# Recognition of a Corynebacterium MIP18 family-like protein by an antibody Fv

A methionine, set in a loop between a tryptophan and two prolines, marks this site on a MIP18 family-like domain-containing protein from Corynebacterium. Neighbouring loops and helices complete a largely nonpolar surface.

Target: MTDPVDPYQNENSSFSAGGERPEQTEEQLSKAFDITEFMRDVIDPELGINVVDLGLVYDLWLEEEDGKELAMINMTLTSPACPLTDVIAEQVEDIVTGKKLADGVRINWVWMPPWGPHMISEEGREQLQALGFAV

Starting Fv: VH: EVQLVQSGAEVKKPGASVKVSCKASGYIFTDDSIHWVRQAPGQGLEWIGYIFPDYDYTTYRRKFQGRVTMTADTSTSTVYMELSSLRSEDTAVYYCARGPYDSYSYSLDYWGQGTLVTVSS VL: DVQVTQSPSSLSASVGDRVTITCRSSQSLELAGFANFLSWYLHKPGKAPQLLIYEASNRASGVPDRFSGSGSGTDFTLTISSLQPEDFATYYCQQTWSYPYTFGQGTKVEIK

Structure prediction before any mutation:
Amino acid sequence: MTDPVDPYQNENSSFSAGGERPEQTEEQLSKAFDITEFMRDVIDPELGINVVDLGLVYDLWLEEEDGKELAMINMTLTSPACPLTDVIAEQVEDIVTGKKLADGVRINWVWMPPWGPHMISEEGREQLQALGFAV
Amino acid sequence: EVQLVQSGAEVKKPGASVKVSCKASGYIFTDDSIHWVRQAPGQGLEWIGYIFPDYDYTTYRRKFQGRVTMTADTSTSTVYMELSSLRSEDTAVYYCARGPYDSYSYSLDYWGQGTLVTVSS
Amino acid sequence: DVQVTQSPSSLSASVGDRVTITCRSSQSLELAGFANFLSWYLHKPGKAPQLLIYEASNRASGVPDRFSGSGSGTDFTLTISSLQPEDFATYYCQQTWSYPYTFGQGTKVEIK
């Protein structure tokens, strides 16, 4: 995610996006990156662009619970009124567990920072322009 | 009917701080952001920052970073903006305005009446 | 930061005239045909600013239909189809694509 630099974003917040996130090993960071890349197969049905390039994945990390490895994901939507959480969550679960990238997934739906169009990645903007959309 | 009512005018000396209040009514206070915008004499509108009260989430324009603090009291539906280390160029009318949280719009649909802050030696 | 620039800086017009004000953005404010992140405001001395147009073309509640907004991407226009005496004011565009949510420098409209 390529947010603009804002040195005060999240500094004074008790906002629980990624809250008490455990420290990640280099192996976990590498795996989190790989899982995030596979999430490019998860499509926002409203905009037709994958959730990673839209900037909807705020954080992804790994935790171990009872001998199982879980992918923990902080995600948002382009609108808090969007009724598509179940559709997107199903796609995420299908990718993560169906491809055996982790033993399970937990999605935390987060609303802060509020999503805005500046969160769209350079690749996402190129994709929209290639489809004839102005970005 | 949405209303934003601000505290009264302030006169301050350079180096002091000012805290302006903005009391909201007529909507669910925790659903939307409150933005602060100022206008110095002879100048245009300048965006300062916003707060989402329920989340205590703030974003400030870089030039105000370190001098501005926005807080909210959900029990009184009131937002506060404090500006410290005041200078003469901070003399302005300060407005609070509601930014409705929706899928694509961050327009400022309702505004407070404004609070004149005068910084003079 | 995203910058928006208005033209003209000021104008004089008679009651009944059609007035146009332009706002140009340093980058596109359009998201894939869903929205344009630009608003227009009216500001009279001694009064709070008033929202006229949101998302480039939508008239805010209570705004007379002589006000209209148009444009997309980087170029936007506010039109007053038949200028009235109460329309003497300074008009501002604002981009809401990315913080800081900058305003244009304003266009002062004087009634002749």

Every structure and change in binding described here is computed, not measured. Numbering runs sequentially along each chain. Binder residues are labelled heavy or light, and unlabelled residues belong to the target. Each variant is built from and compared with the template, the best design so far.

## Heavy p.Asp56Gly and p.Tyr57Ser

In CDR-H2, heavy Asp56 has no lasting target contact, while heavy Tyr57 hydrogen-bonds to Gln9 and lies against Met112, Pro113 and Pro114. The predicted consequence of substituting glycine and serine is greatly weakened binding. No reliable pose emerges. Loss of the ring is a plausible cause, although glycine may also loosen the loop.

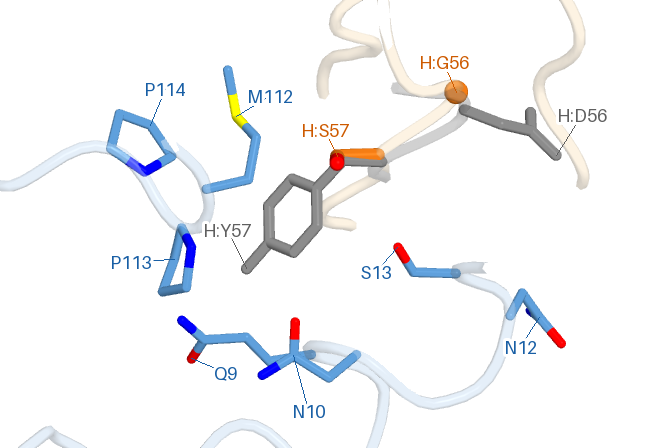
Heavy p.Asp56Gly and p.Tyr57Ser laid onto the template's pose near Gln9 and Met112, with old side chains gray, new ones orange and target residues blue. These views use one predicted model apiece and draw its polar contacts as dashes; the description keeps to bonds found in a majority of the models.

## Heavy p.Phe52Leu

Heavy Phe52, also in CDR-H2, rests on Met112 and Pro114. There is reason to expect that leucine here makes binding much weaker. The complex cannot be placed with confidence, suggesting that a branched aliphatic group replaces the flat aromatic face poorly.

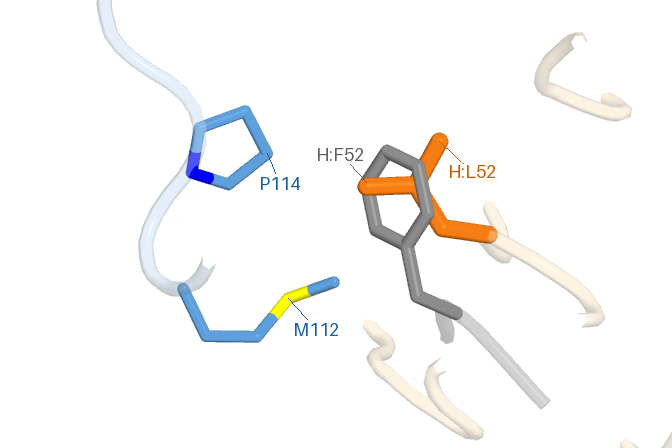
Heavy p.Phe52Leu beside Met112 and Pro114.

## Light p.Glu30Ser

Light Glu30 in CDR-L1 contacts Ala134. The serine variant's predicted affinity increases, and it becomes the template. Serine has no steady partner, but light Leu31 now reaches Ile120. Removing a long, charged side chain may help the loop settle on nonpolar surface.

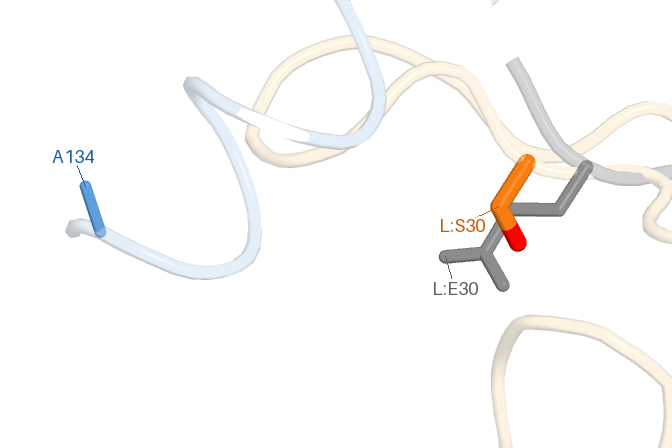
Light p.Glu30Ser beside Ala134.

## Light p.Tyr99Pro

Light Tyr99 in CDR-L3 only grazes Pro114 and His118 in the template. If we introduce proline, we expect tighter binding, and the substitution is carried forward. Proline merely brushes His118, so contacts do not explain the gain; a stiffer loop is one possibility.

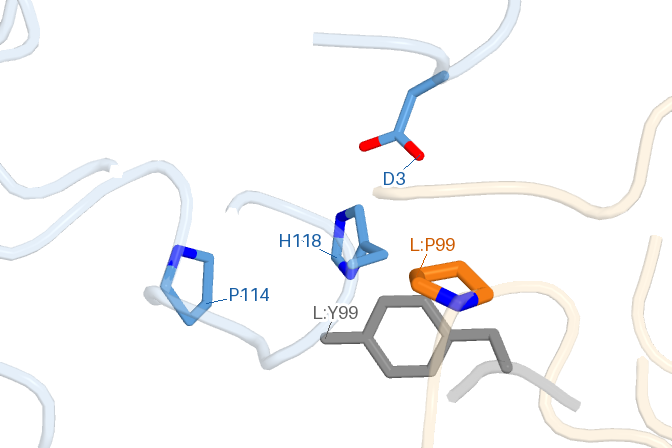
Light p.Tyr99Pro near Pro114 and His118.

## Heavy p.Tyr55Leu

Heavy Tyr55 in CDR-H2 covers Trp111 and Met112. The modelled consequence of leucine is greatly weakened binding. Leucine retains only Met112, and the pose shifts, bringing heavy Tyr101 against Trp111. The rearrangement may matter more than the missing ring itself.

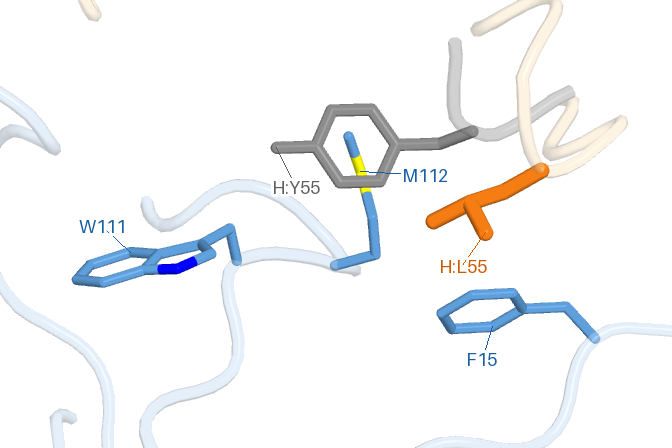
Heavy p.Tyr55Leu with Phe15, Trp111 and Met112.

## Heavy p.Tyr55Asp and p.Asp102Ala

The same tyrosine on Trp111 and Met112 becomes aspartate, while heavy Asp102 in CDR-H3, which skims Ser79, becomes alanine. There is reason to expect stronger binding from this pair, and both enter the template.

The new side chains scarcely reach Met112 and Ser79, respectively. In a shifted pose, light Leu31 gains Pro117 and Arg125, and light Ala32 gains Leu128, while heavy Tyr57 leaves Pro114 and heavy Ser103 leaves Ser79. Better seating of CDR-L1 may outweigh those losses, though this variant cannot apportion the credit.

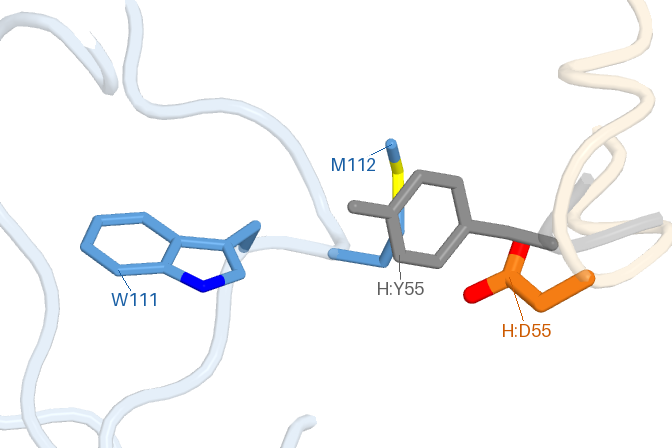
Heavy p.Tyr55Asp beside Trp111 and Met112.

## Light p.Leu31Phe and p.Ala32Ser

Light Leu31 nestles among Pro117, Ile120, Arg125 and Leu128, and light Ala32 meets Leu128, Gln129 and Phe133. With phenylalanine and serine in their places, computed affinity decreases sharply. The pose is uncertain. The ring may crowd the helical surface, the hydroxyl may suit its nonpolar neighbours poorly, or both.

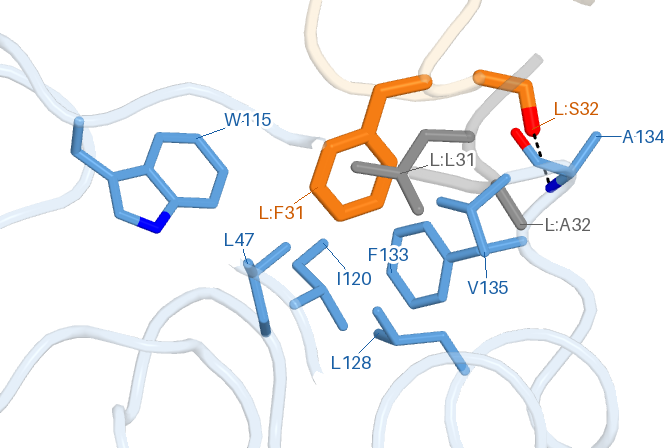
Light p.Leu31Phe and p.Ala32Ser near Ile120, Leu128 and Phe133.

## Heavy p.Phe52Glu and light p.Pro99Ala

Heavy Phe52 presses on Met112, and light Pro99 brushes His118. If we introduce glutamate and alanine, respectively, we expect far looser binding. No dependable pose results. A charge beside methionine is probably costly, consistent with the earlier preference for phenylalanine, but losing proline may contribute.

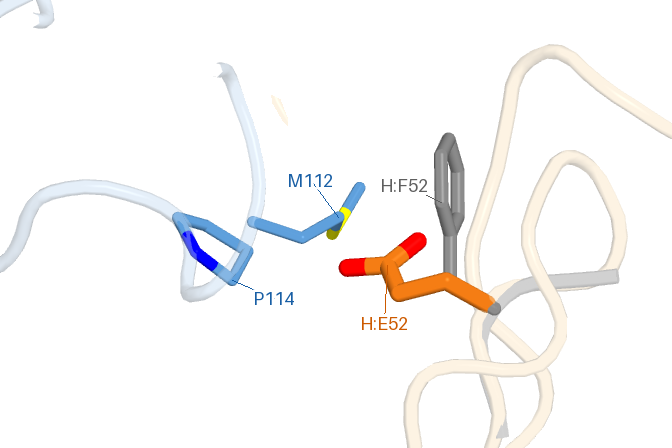
Heavy p.Phe52Glu laid onto the template's pose beside Met112 and Pro114.

## Light p.Gly33Ile and p.Phe37Leu

In CDR-L1, light Gly33 forms a backbone-to-backbone hydrogen bond with Ala134, and light Phe37 lies on Pro117. The predicted consequence of isoleucine and leucine here is greatly weakened binding. Isoleucine contacts Leu47 without making that bond, and leucine retains Pro117, but light Ala32 and light Phe34 both lose Leu128. The loop may need glycine's flexibility, although the two effects are not separated.

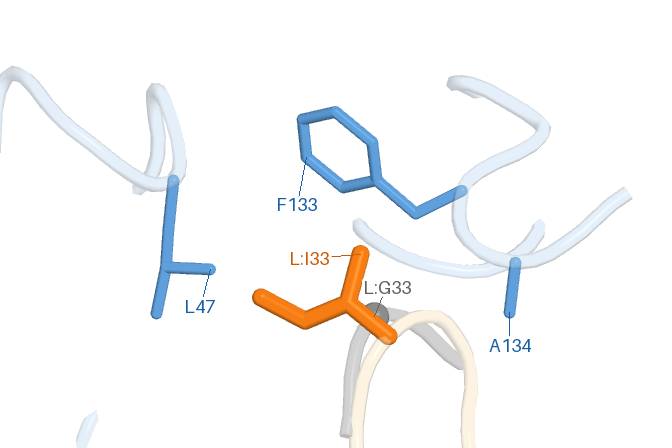
Light p.Gly33Ile with Leu47, Phe133 and Ala134.

## Heavy p.Asp55Tyr

Heavy Asp55 makes only glancing contact with Met112. There is reason to expect that restoring tyrosine makes binding weaker. The ring regains Trp111 and Met112, and as the pose shifts, heavy Tyr57 gains Pro114 and heavy Tyr104 gains Trp115. However, light Leu31 loses Pro117, light Phe34 loses Thr78, and light Gly33 loses its bond to Ala134. Heavy-chain packing appears to come at the light chain's expense.

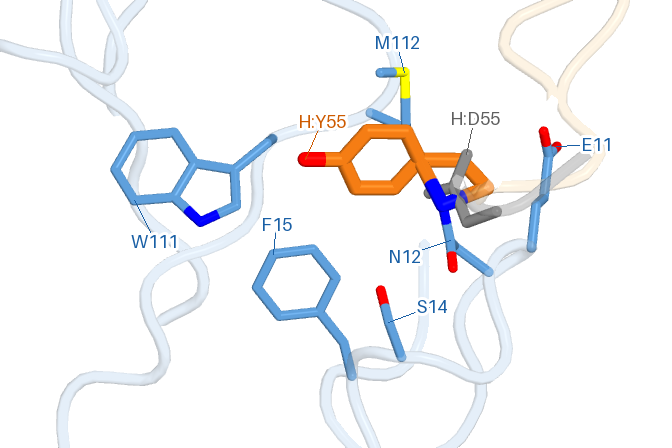
Heavy p.Asp55Tyr near Phe15, Trp111 and Met112.

## Heavy p.Asp55Tyr and light p.Ala35Gly

Tyrosine again replaces heavy Asp55 at the edge of Met112, while glycine replaces light Ala35, a CDR-L1 residue grazing Val135. This variant's predicted affinity increases, and it becomes the template.

Tyrosine covers Trp111 and Met112, glycine still grazes Val135, and heavy Tyr104 gains Thr78. Only the glycine distinguishes this variant from the preceding one. It plausibly lets CDR-L1 stay seated while the tyrosine engages.

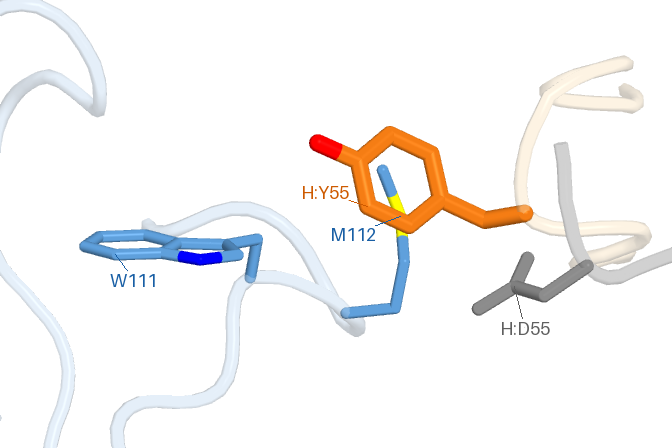
Heavy p.Asp55Tyr beside Trp111 and Met112.

## Heavy p.Tyr104Ser and light p.Phe34Leu

Heavy Tyr104 in CDR-H3 touches Thr78, while light Phe34 sits among Leu47, Thr78, Trp115 and Leu128. If we introduce serine and leucine, respectively, we expect looser binding. Serine has no stable contact, and leucine keeps only Leu47 and Trp115. Light Ala32 also loses Gln129, and the backbone bond to Ala134 disappears. Leucine may underfill the space, though both substitutions could contribute.

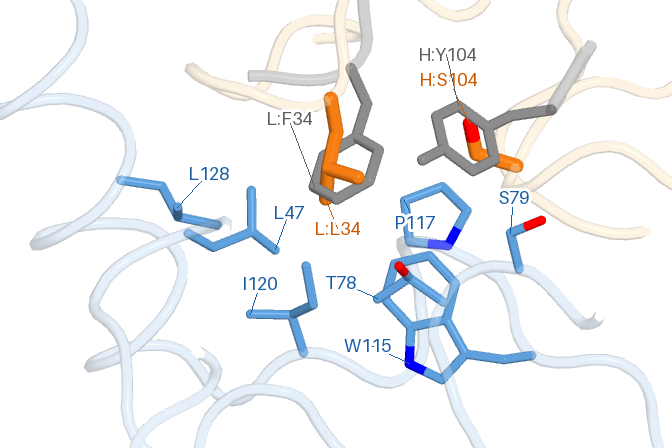
Heavy p.Tyr104Ser and light p.Phe34Leu with Leu47, Thr78, Trp115 and Leu128.

## Heavy p.Tyr55Leu and p.Tyr57Ile

Heavy Tyr55 contacts Trp111 and Met112, and heavy Tyr57 contacts Met112 and Pro113. The computed consequence of making both aliphatic is greatly weakened binding. No trustworthy pose is obtained. As in earlier CDR-H2 variants, hydrophobicity alone seems insufficient around the methionine.

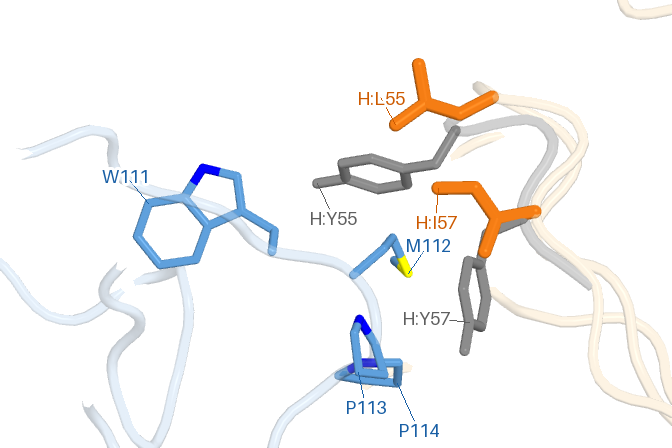
Heavy p.Tyr55Leu and p.Tyr57Ile laid onto the template's pose along Trp111 to Pro114.

## Light p.Ser28Asp and p.Gly35Leu

In CDR-L1, light Ser28 has no persistent target contact, and light Gly35 skims Val135. There is reason to expect that aspartate and leucine here make binding much weaker. They just reach Gln129 and Leu47, respectively, while a shifted pose takes light Leu31 off Pro117 and Arg125, and light Ala32 off Leu128. Bulk at light position 35 may unseat the loop, but the added charge cannot be excluded as a cause.

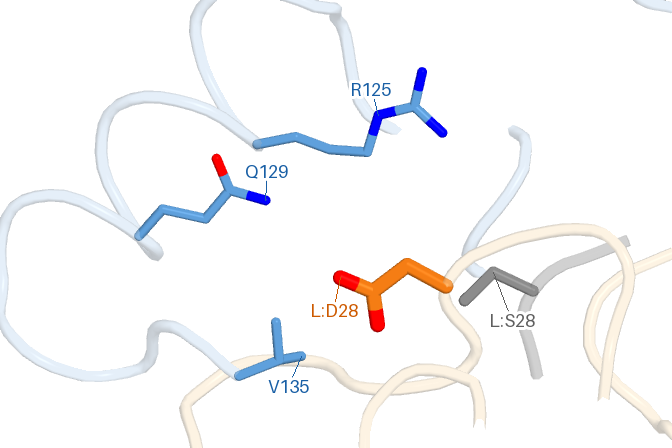
Light p.Ser28Asp with Arg125, Gln129 and Val135.

## Heavy p.Tyr104Gly

Heavy Tyr104 leans on Thr78. The glycine variant's predicted affinity is roughly maintained, and the template stays unchanged. Glycine makes no steady contact, the pose shifts, and light Ala32 loses Gln129. This ring appears dispensable, which points to light p.Phe34Leu as the likelier liability in the earlier pair.

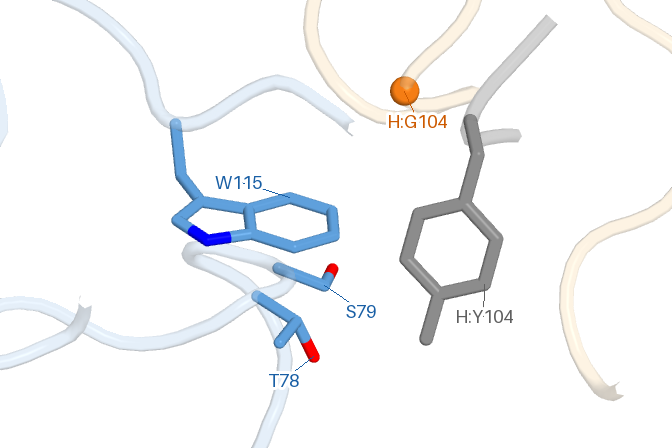
Heavy p.Tyr104Gly near Thr78, Ser79 and Trp115.

## Light p.Phe34Tyr

Light Phe34 occupies the space between Leu47, Thr78, Trp115 and Leu128. If we introduce tyrosine, we expect looser binding. Tyrosine adds a hydrogen bond to Thr78 and keeps its other neighbours except Leu128. The bond probably fails to repay the lost packing and the cost of stripping water from the hydroxyl.

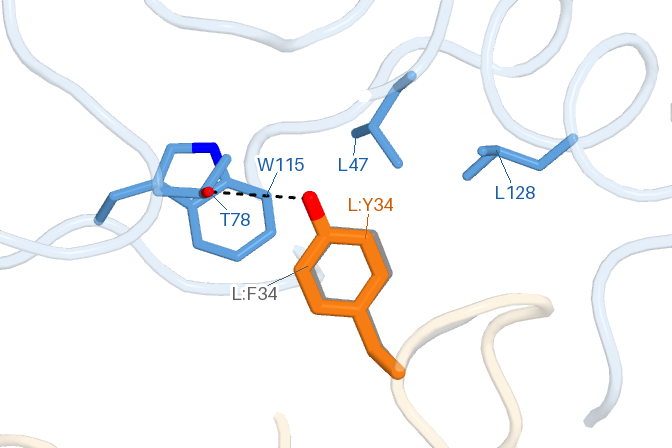
Light p.Phe34Tyr with Leu47, Thr78, Trp115 and Leu128.

## What the target asks of a binder

The best design is the template formed by heavy p.Asp55Tyr with light p.Ala35Gly. It is predicted to bind far more strongly than the start, from which it differs by heavy p.Asp102Ala and light p.Glu30Ser, p.Ala35Gly and p.Tyr99Pro.

Final Fv: VH: EVQLVQSGAEVKKPGASVKVSCKASGYIFTDDSIHWVRQAPGQGLEWIGYIFPDYDYTTYRRKFQGRVTMTADTSTSTVYMELSSLRSEDTAVYYCARGPYASYSYSLDYWGQGTLVTVSS VL: DVQVTQSPSSLSASVGDRVTITCRSSQSLSLAGFGNFLSWYLHKPGKAPQLLIYEASNRASGVPDRFSGSGSGTDFTLTISSLQPEDFATYYCQQTWSPPYTFGQGTKVEIK

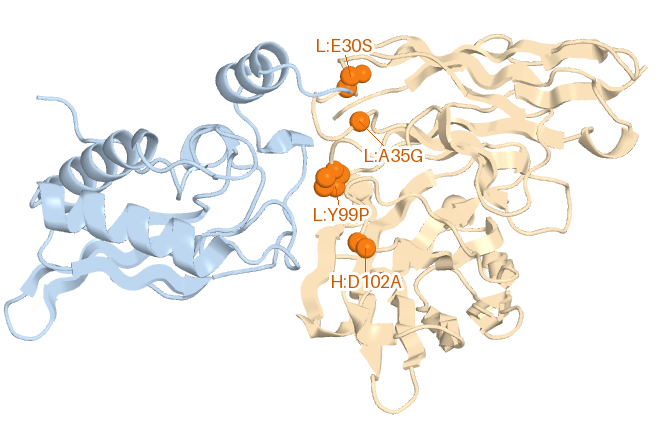
The whole final complex, with the target pale blue, the binder pale orange and side chains that differ from the start as orange spheres.

The predictions favor aromatic faces along the target loop from Trp111 to Pro114, supplied by heavy Phe52, Tyr55, Tyr57, Tyr101 and Tyr106. Heavy position 55 depends on context: aspartate is preferred to tyrosine when light position 35 is alanine, yet tyrosine paired with glycine there does better still.

On the light chain, they favor a closely seated CDR-L1, with light Leu31 and Ala32 against the helical surface around Leu128, light Gly33 bonded to Ala134, and light Phe34 in its largely nonpolar recess. Light Phe37, Trp97 and Ser98 cover Pro117 and His118. At the margins, light Ser30, Gly35 and Pro99 are favored despite little direct contact.

The predictions disfavor aliphatic replacements for the CDR-H2 rings, added bulk or polarity in the packed part of CDR-L1, and local contacts won by pulling that loop away from the target.